The starting design is an antibody Fv modelled against the ribonuclease P protein component from Lactobacillales.

Target sequence: MKKSYRVKSEKDFQALFSKGKSYANRKFVIYRLAKEQPHYRLGLSVSKKLGNAVTRNLIKRRLRHIVMALDLKDCHHDIVIIARKGVEGLTYQEMKSNLIHVLKIADLL

Starting Fv: VH: QVQLKESGPGLVAPSQSLSITCTVSGFWDKYFIVSWIRQPPGKGLEWLGVILYLNYKEYNSAFLSRLSISKDNSKSQVFLKMNSLQTDDTAIYYCVRDYDLRLDVWGAGTTVTVSS VL: DVLMTQTPLSLPVSLGDQASISCRSSQSLDFYDGLILLEWYLQKPGQSPQLLIYKASERFSGVPDRFSGSGSGTDFTLKINRVEAEDLGLYYCFQTLDDENTFGGGTKLEIK

The two are predicted to dock like this:
Amino acid sequence: MKKSYRVKSEKDFQALFSKGKSYANRKFVIYRLAKEQPHYRLGLSVSKKLGNAVTRNLIKRRLRHIVMALDLKDCHHDIVIIARKGVEGLTYQEMKSNLIHVLKIADLL
Amino acid sequence: QVQLKESGPGLVAPSQSLSITCTVSGFWDKYFIVSWIRQPPGKGLEWLGVILYLNYKEYNSAFLSRLSISKDNSKSQVFLKMNSLQTDDTAIYYCVRDYDLRLDVWGAGTTVTVSS
Amino acid sequence: DVLMTQTPLSLPVSLGDQASISCRSSQSLDFYDGLILLEWYLQKPGQSPQLLIYKASERFSGVPDRFSGSGSGTDFTLKINRVEAEDLGLYYCFQTLDDENTFGGGTKLEIK
Repeated sequence: MKKSYRVKSEKDFQALFSKGKSYANRKFVIYRLAKEQPHYRLGLSVSKKLGNAVTRNLIKRRLRHIVMALDLKDCHHDIVIIARKGVEGLTYQEMKSNLIHVLKIADLL
Repeated sequence: QVQLKESGPGLVAPSQSLSITCTVSGFWDKYFIVSWIRQPPGKGLEWLGVILYLNYKEYNSAFLSRLSISKDNSKSQVFLKMNSLQTDDTAIYYCVRDYDLRLDVWGAGTTVTVSS
Repeated sequence: DVLMTQTPLSLPVSLGDQASISCRSSQSLDFYDGLILLEWYLQKPGQSPQLLIYKASERFSGVPDRFSGSGSGTDFTLKINRVEAEDLGLYYCFQTLDDENTFGGGTKLEIK
């Protein structure tokens, strides 16, 4: 995923959490914040409670792959996806199905 | 408007199996999430489990060995099966929509009595 | 498992009184900044439960503003500013932090 599509600064994360809208299902929480920007930006949060660094990085890589494959062309939001407990036990297809579901709840799909 | 309705057997003998059907009307898609909750007479609410997309399931660990939840997307139905019933499984059984982590639409419940 | 403890078990009131119901969890229900995975439900006599409060303090659609939820971490409170007859029944807190969800034991709000 290109660097321009990533939420990186602590200030931008804090704006998402304080000003953004939150949506959840049993596997993910999404914060979204509308921005004056040409495309979406994505942040990922995977707690240490979900596993070691190898496991957390695998989860992040899978989530980025799923979001890129969904191709959110009309989205201009900053988005943070937060993995909940239990995500570490999901297959790729289960991650994808749950992420599609919460994105629909959040009106991003 | 979304509605859920439980249909169950009423009276069941001990050691037999319970089957309850939850029928959803008003809206349904393959992402629709249903939780099952029961309430024994004079007691509190007890969460039993949930079914998600791709038939992924979570169960209350106390029921894991004898509880099964399934669904049929073509009929907008969710099914609860519980084996090895005992008299303390007597309860009102509810199916409930889980949306945005809220149990926001409840069925009216179906009473199941386990008695000889 | 996240254990949920409600107090009191029974809360006798007069109509018009303020009522306060406590819920305590065995683990923090704070998920992220401002997101708290705690809900309150009311079960009126002979009815199915209904959602009152989600995210610890957000009133569900159609819930009167005399209901308010507060708290964070492990300690939560539901307040009813002026109890009406339609408010009588069983109140439950409910946590959605983990895969396995749990209700509190319930609090019966009843007339003195």

H: and L: mark heavy and light chain residues, numbered sequentially along each chain rather than by an antibody scheme, and unprefixed residues are the target's. CDR-H1 and CDR-H2 lie along the helix running from Q93 to I105, while CDR-L1 covers F17 and the strand residues V29, S45 and I82. Between them, CDR-H2, CDR-H3 and CDR-L3 gather around the basic loop residues R26, K27 and R84. Nothing here is measured in a lab: the structures and the verdict on each change all come from computation.

The first trial is H:Y53->F, and the sequence containing it is predicted to bind more tightly. In CDR-H2, the tyrosine rests against S97 alone, whereas phenylalanine also reaches N98 and H101. H:L54 picks up E94, though H:Y31 loses a backbone hydrogen bond to H101. Without its hydroxyl, the ring probably settles more closely against the helix. This becomes the best design so far.

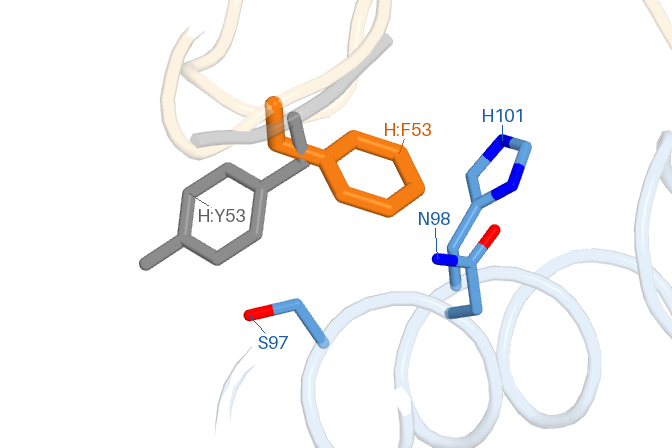
H:Y53->F beside S97, N98 and H101, with the old side chain gray, the new one orange and target residues blue. Here and below, any dashes link polar atoms that lie close in one sampled model; only those that persist from model to model count as bonds in the text.

Next is H:Y31->F, which is expected to bind about the same as the best design so far. Either ring at this CDR-H1 position lies against I100 and H101, suggesting that the hydroxyl adds little. The tyrosine stays.

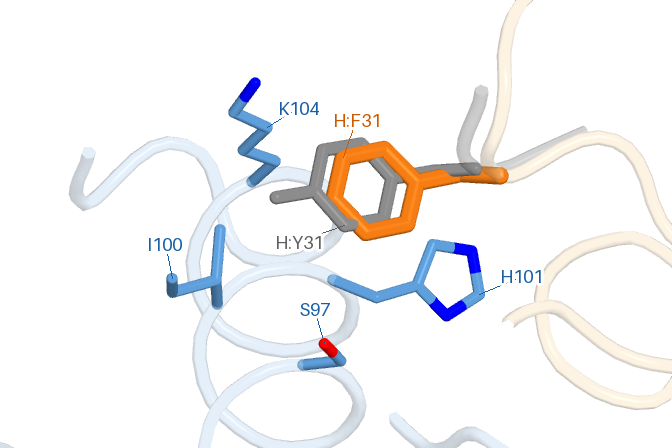
H:Y31->F with S97, I100, H101 and K104.

Under L:T96->P, modelled binding is essentially unaffected. This CDR-L3 residue hydrogen bonds to R84 through its backbone, and proline preserves that bond. Since proline has no amide hydrogen to donate, the carbonyl is presumably the group involved. The change is not kept.

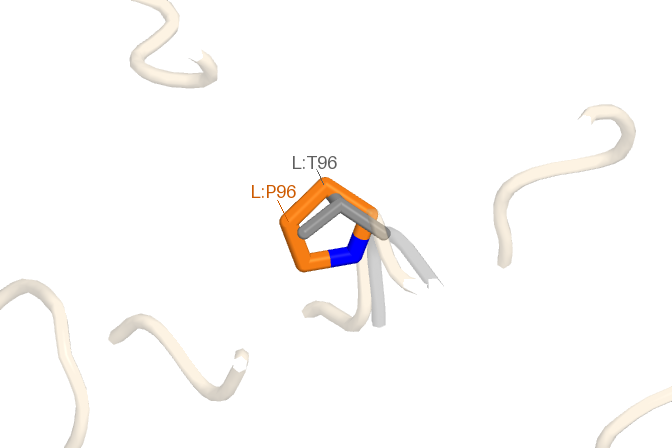
L:T96->P, with no target residue close enough to be drawn.

The H:E58->P + H:D100->L variant comes out as a far weaker binder in the prediction. H:E58 in CDR-H2 normally forms salt bridges with R26 and K27, while H:D100 in CDR-H3 hydrogen bonds to the A24 backbone and touches I105. The variant cannot be placed reliably on the target. Two carboxylates are gone and proline may distort the backbone, so either change could be responsible. Both are dropped.

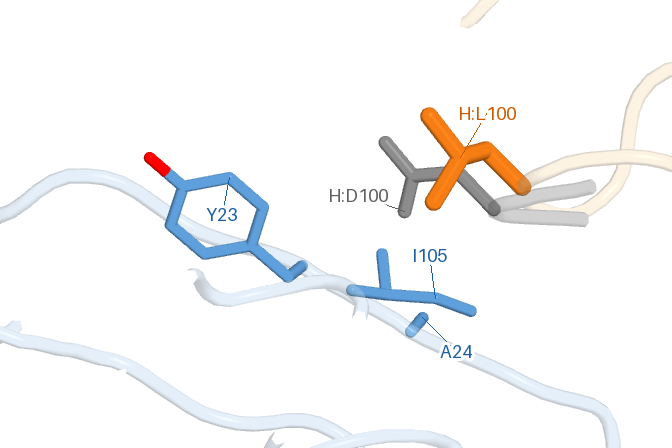
H:D100->L with Y23, A24 and I105.

As a result of H:L54->F, predicted affinity falls sharply. The CDR-H2 leucine sits against Q93 and E94, and phenylalanine keeps these and adds S97. The contacts do not explain the loss, although a rigid ring may fit this part of the helix awkwardly. Leucine stays.

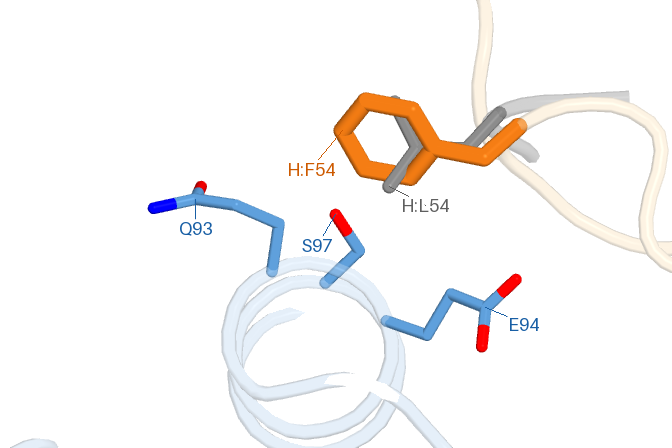
H:L54->F with Q93, E94 and S97.

The sequence containing L:D99->K is predicted to bind much more loosely. The CDR-L3 aspartate makes a backbone hydrogen bond to R26, but lysine only grazes that residue. A positive charge next to R26 and K27 is probably repelled, which would also cost the backbone bond. The change is discarded.

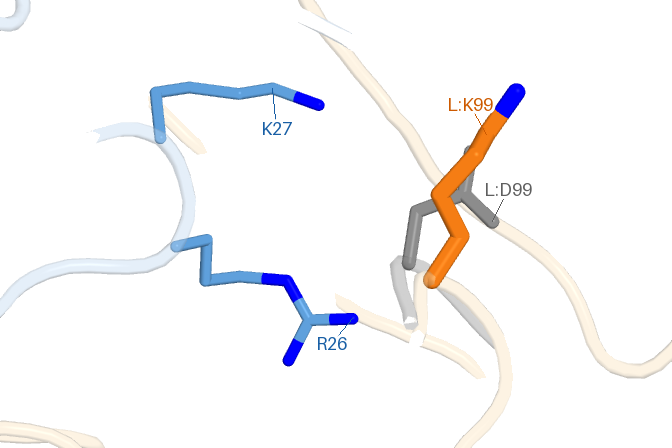
L:D99->K with R26 and K27.

Compared with the best design so far, H:I33->S is expected to bind more weakly. Isoleucine in CDR-H1 leans on H101, while the small, polar serine makes no consistent contact. Hydrogen bonds also vanish elsewhere, from H:Y56 to K27, L:L97 to R84 and L:D99 to R26. Isoleucine may therefore help seat the whole Fv, and it is retained.

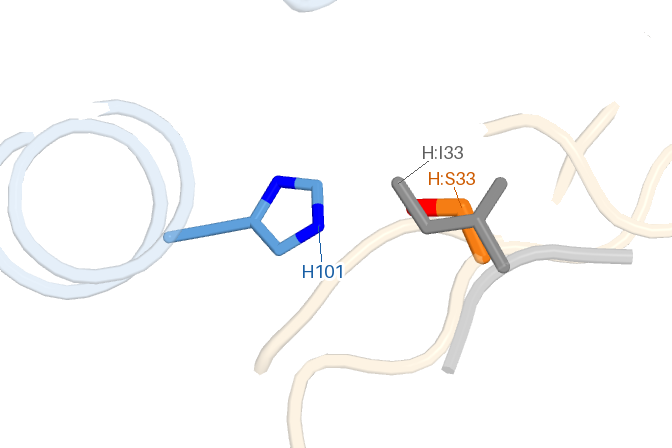
H:I33->S with H101.

Under L:T96->E + L:N101->E, computed binding is worse. Locally, these CDR-L3 changes look reasonable: L:E96 keeps the backbone bond to R84, and L:E101 turns a hydrogen bond with R26 into a salt bridge. However, H:I33 loses H101, H:Y56 its bond to K27, and H:L101 its contact with N25. The added charges may crowd an already acidic binding site, though their effects cannot be separated. Neither is kept.

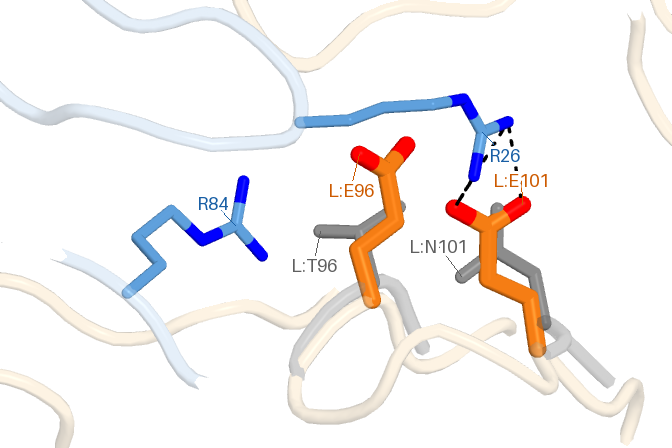
L:T96->E + L:N101->E with R26 and R84.

Modelled with the target, H:L101->E appears to be a weaker binder. The CDR-H3 leucine nestles among A24, N25, R26 and R84. Glutamate still touches A24, bonds with it backbone to backbone, hydrogen bonds to the R26 backbone and forms a salt bridge with R84. Meanwhile, the bridge from H:D98 to R26 disappears. That loss, or the cost of burying a charge, may outweigh the new bonds. The change is set aside.

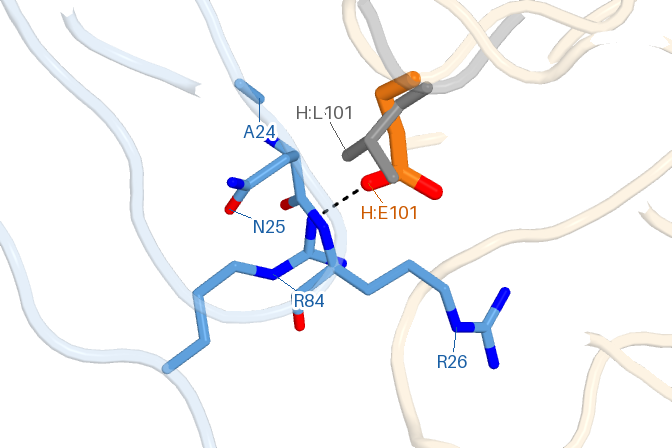
H:L101->E with A24, N25, R26 and R84.

With H:L54->R, predicted affinity decreases. Leucine touches Q93 and E94, whereas arginine touches Q93 and S97 and forms no salt bridge with the nearby E94. Together with the phenylalanine result, this suggests that the site prefers a compact aliphatic side chain to a larger one. Leucine again stays.

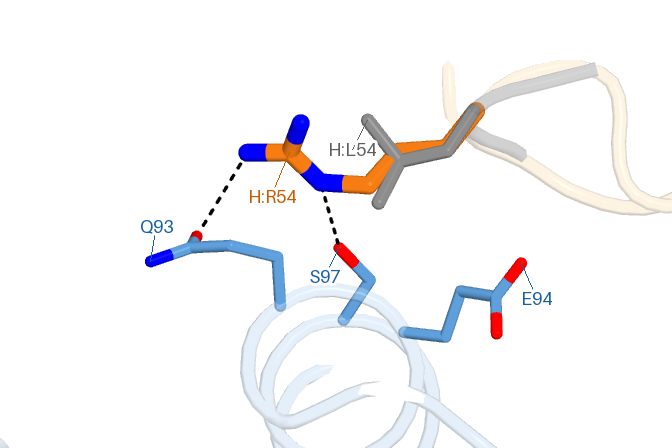
H:L54->R with Q93, E94 and S97.

The sequence containing L:L37->E + L:D99->W is predicted to bind far more loosely. Beforehand, L:L37 in CDR-L1 only brushes R84, and L:D99 has its backbone bond to R26. Afterwards, no dependable binding arrangement emerges. Trading the acid for a bulky ring could be harmful, as the lysine trial hints, but L:L37->E may contribute too. Both are dropped.

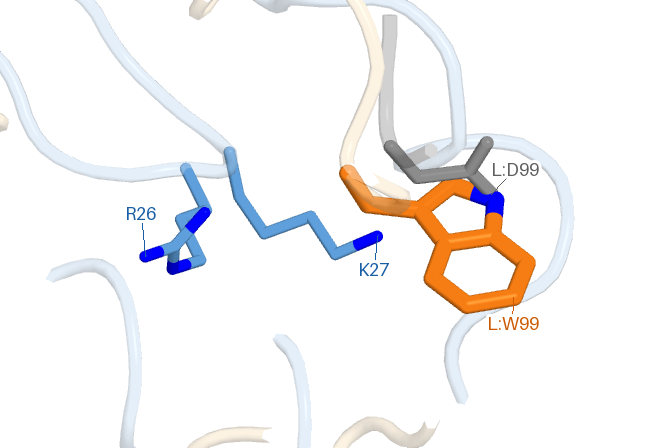
L:D99->W with R26 and K27.

Against the best design so far, H:Y56->I + H:L101->A is expected to bind tighter. The CDR-H2 tyrosine hydrogen bonds to K27 and lies against K27, L90 and E94, of which isoleucine keeps only E94. Alanine gives up leucine's contacts with N25, R26 and R84, but stays against A24 and bonds with it backbone to backbone. Elsewhere, L:D98 reaches K85, while H:L54 loses Q93 and L:L97 its bond to R84. Smaller side chains may let the loops seat better, though neither change can be credited alone. Both carry forward in the new best design so far.

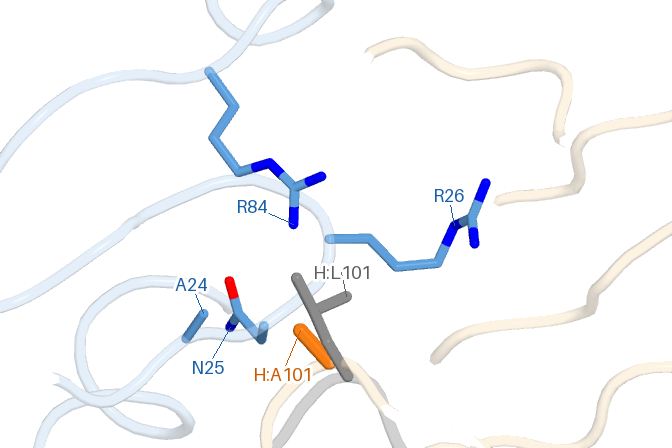
H:L101->A with A24, N25, R26 and R84.

Under H:D98->Q, modelled binding is much worse. The CDR-H3 aspartate forms a salt bridge with R26. Glutamine still touches and hydrogen bonds to that arginine, but has no charge, and L:D98 also loses K85. The charge pairing seems to be what counts here, although the extra length could also hurt. Aspartate stays.

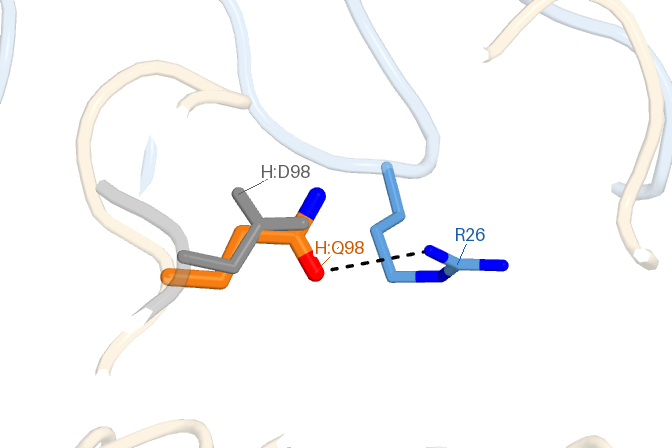
H:D98->Q with R26.

The H:E58->D + L:Y32->A variant looks no different in predicted binding. The shorter acid keeps the salt bridges to R26 and K27. In CDR-L1, tyrosine lies against F17, S45 and I82 and hydrogen bonds to S45, while alanine only skims the target's Y31 and I82. L:D33 gains a backbone hydrogen bond to the target's Y31. The ring may be dispensable, or gains may be masking its loss. The pair is not adopted.

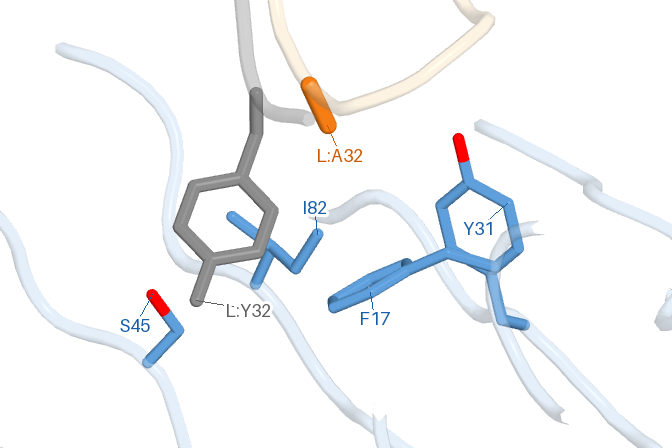
L:Y32->A with the target's F17, Y31, S45 and I82.

As a result of H:Y31->S, computed affinity drops steeply. Tyrosine rests on H101, but serine hardly reaches it, and H:I33 loses its contact there too. Since phenylalanine is tolerated and serine is not, the ring is probably the useful part. Tyrosine is retained.

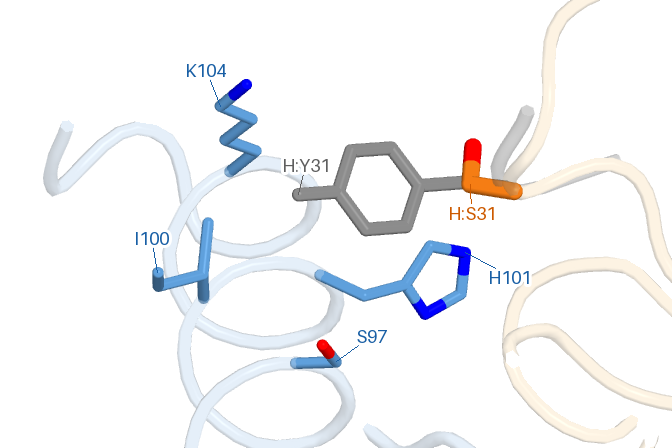
H:Y31->S with S97, I100, H101 and K104.

The sequence containing H:Y31->K + H:V50->S is predicted to bind much more loosely. Lysine replaces the ring on H101 with a positive charge near K104. Serine in CDR-H2 still touches R26, as valine does. L:D99 loses its backbone bond to R26, while L:D33 gains one to the target's Y31 and L:D98 forms a salt bridge with K49. Ring loss and repulsion are plausible causes, but a role for H:V50->S cannot be excluded. Neither is kept.

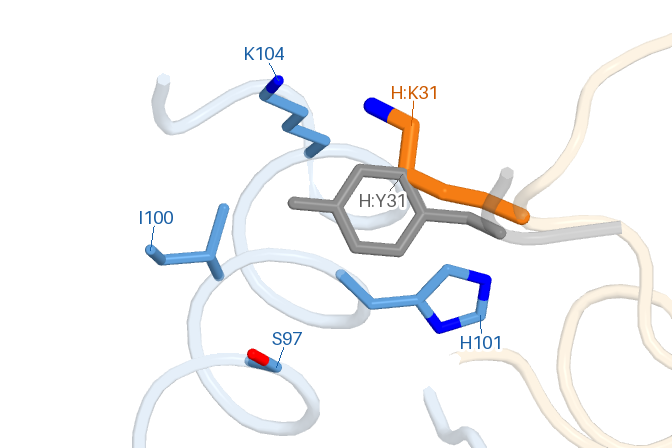
H:Y31->K with S97, I100, H101 and K104.

Compared with the best design so far, L:D99->E is expected to bind tighter. Aspartate here has the backbone bond to R26 and a salt bridge with K27. Glutamate keeps the former, gives up the latter and lies against K85 and G86. In addition, H:A101 touches N25 and L:D98 forms a salt bridge with K49. The extra methylene probably lets it reach the K85 loop while keeping a negative charge in basic surroundings. The change is kept.

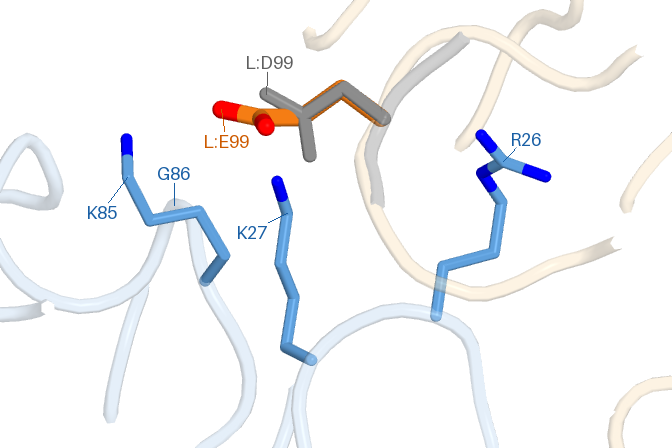
L:D99->E with R26, K27, K85 and G86.

The best design overall is therefore H:Y53->F + H:Y56->I + H:L101->A + L:D99->E. It is predicted to bind far better than the starting design, with a confidently modelled interface.

Final Fv: VH: QVQLKESGPGLVAPSQSLSITCTVSGFWDKYFIVSWIRQPPGKGLEWLGVILFLNIKEYNSAFLSRLSISKDNSKSQVFLKMNSLQTDDTAIYYCVRDYDARLDVWGAGTTVTVSS VL: DVLMTQTPLSLPVSLGDQASISCRSSQSLDFYDGLILLEWYLQKPGQSPQLLIYKASERFSGVPDRFSGSGSGTDFTLKINRVEAEDLGLYYCFQTLDEENTFGGGTKLEIK

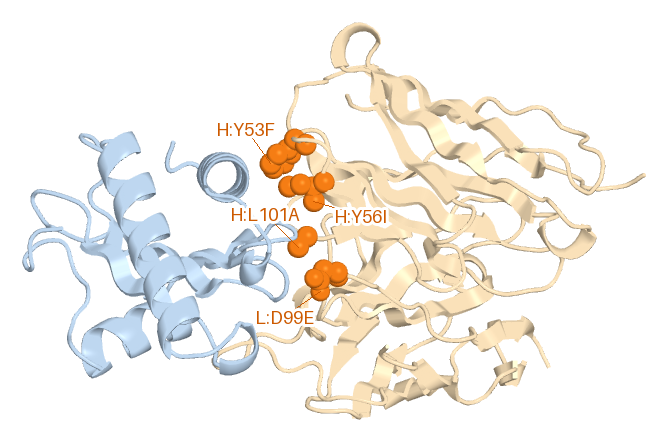
The final complex, with the target pale blue, the binder pale orange and side chains that differ from the start as orange spheres.

On this target, the predictions favor well-placed acids around the basic loops and nonpolar side chains along the helix. Around R26 and K27, that means aspartate at H:98, glutamate at L:99 reaching toward K85 and G86, and probably either acid at H:58. Along the helix, they favor an aromatic ring at H:31, isoleucine at H:33 and phenylalanine at H:53, all meeting H101, with leucine at H:54 by E94. Isoleucine at H:56 and alanine at H:101 are favored as a pair. CDR-L1 covers the strands, although its L:Y32 ring may not be essential.

The predictions argue against positive charge near R26 and K27, and possibly near K104. They also discourage neutralizing H:D98, shrinking H:Y31 or H:I33 to serine, and enlarging H:L54. Extra acid is not automatically useful either: glutamate at H:101, or at L:96 and L:101 together, adds a salt bridge yet lowers predicted affinity, so check what each new contact displaces.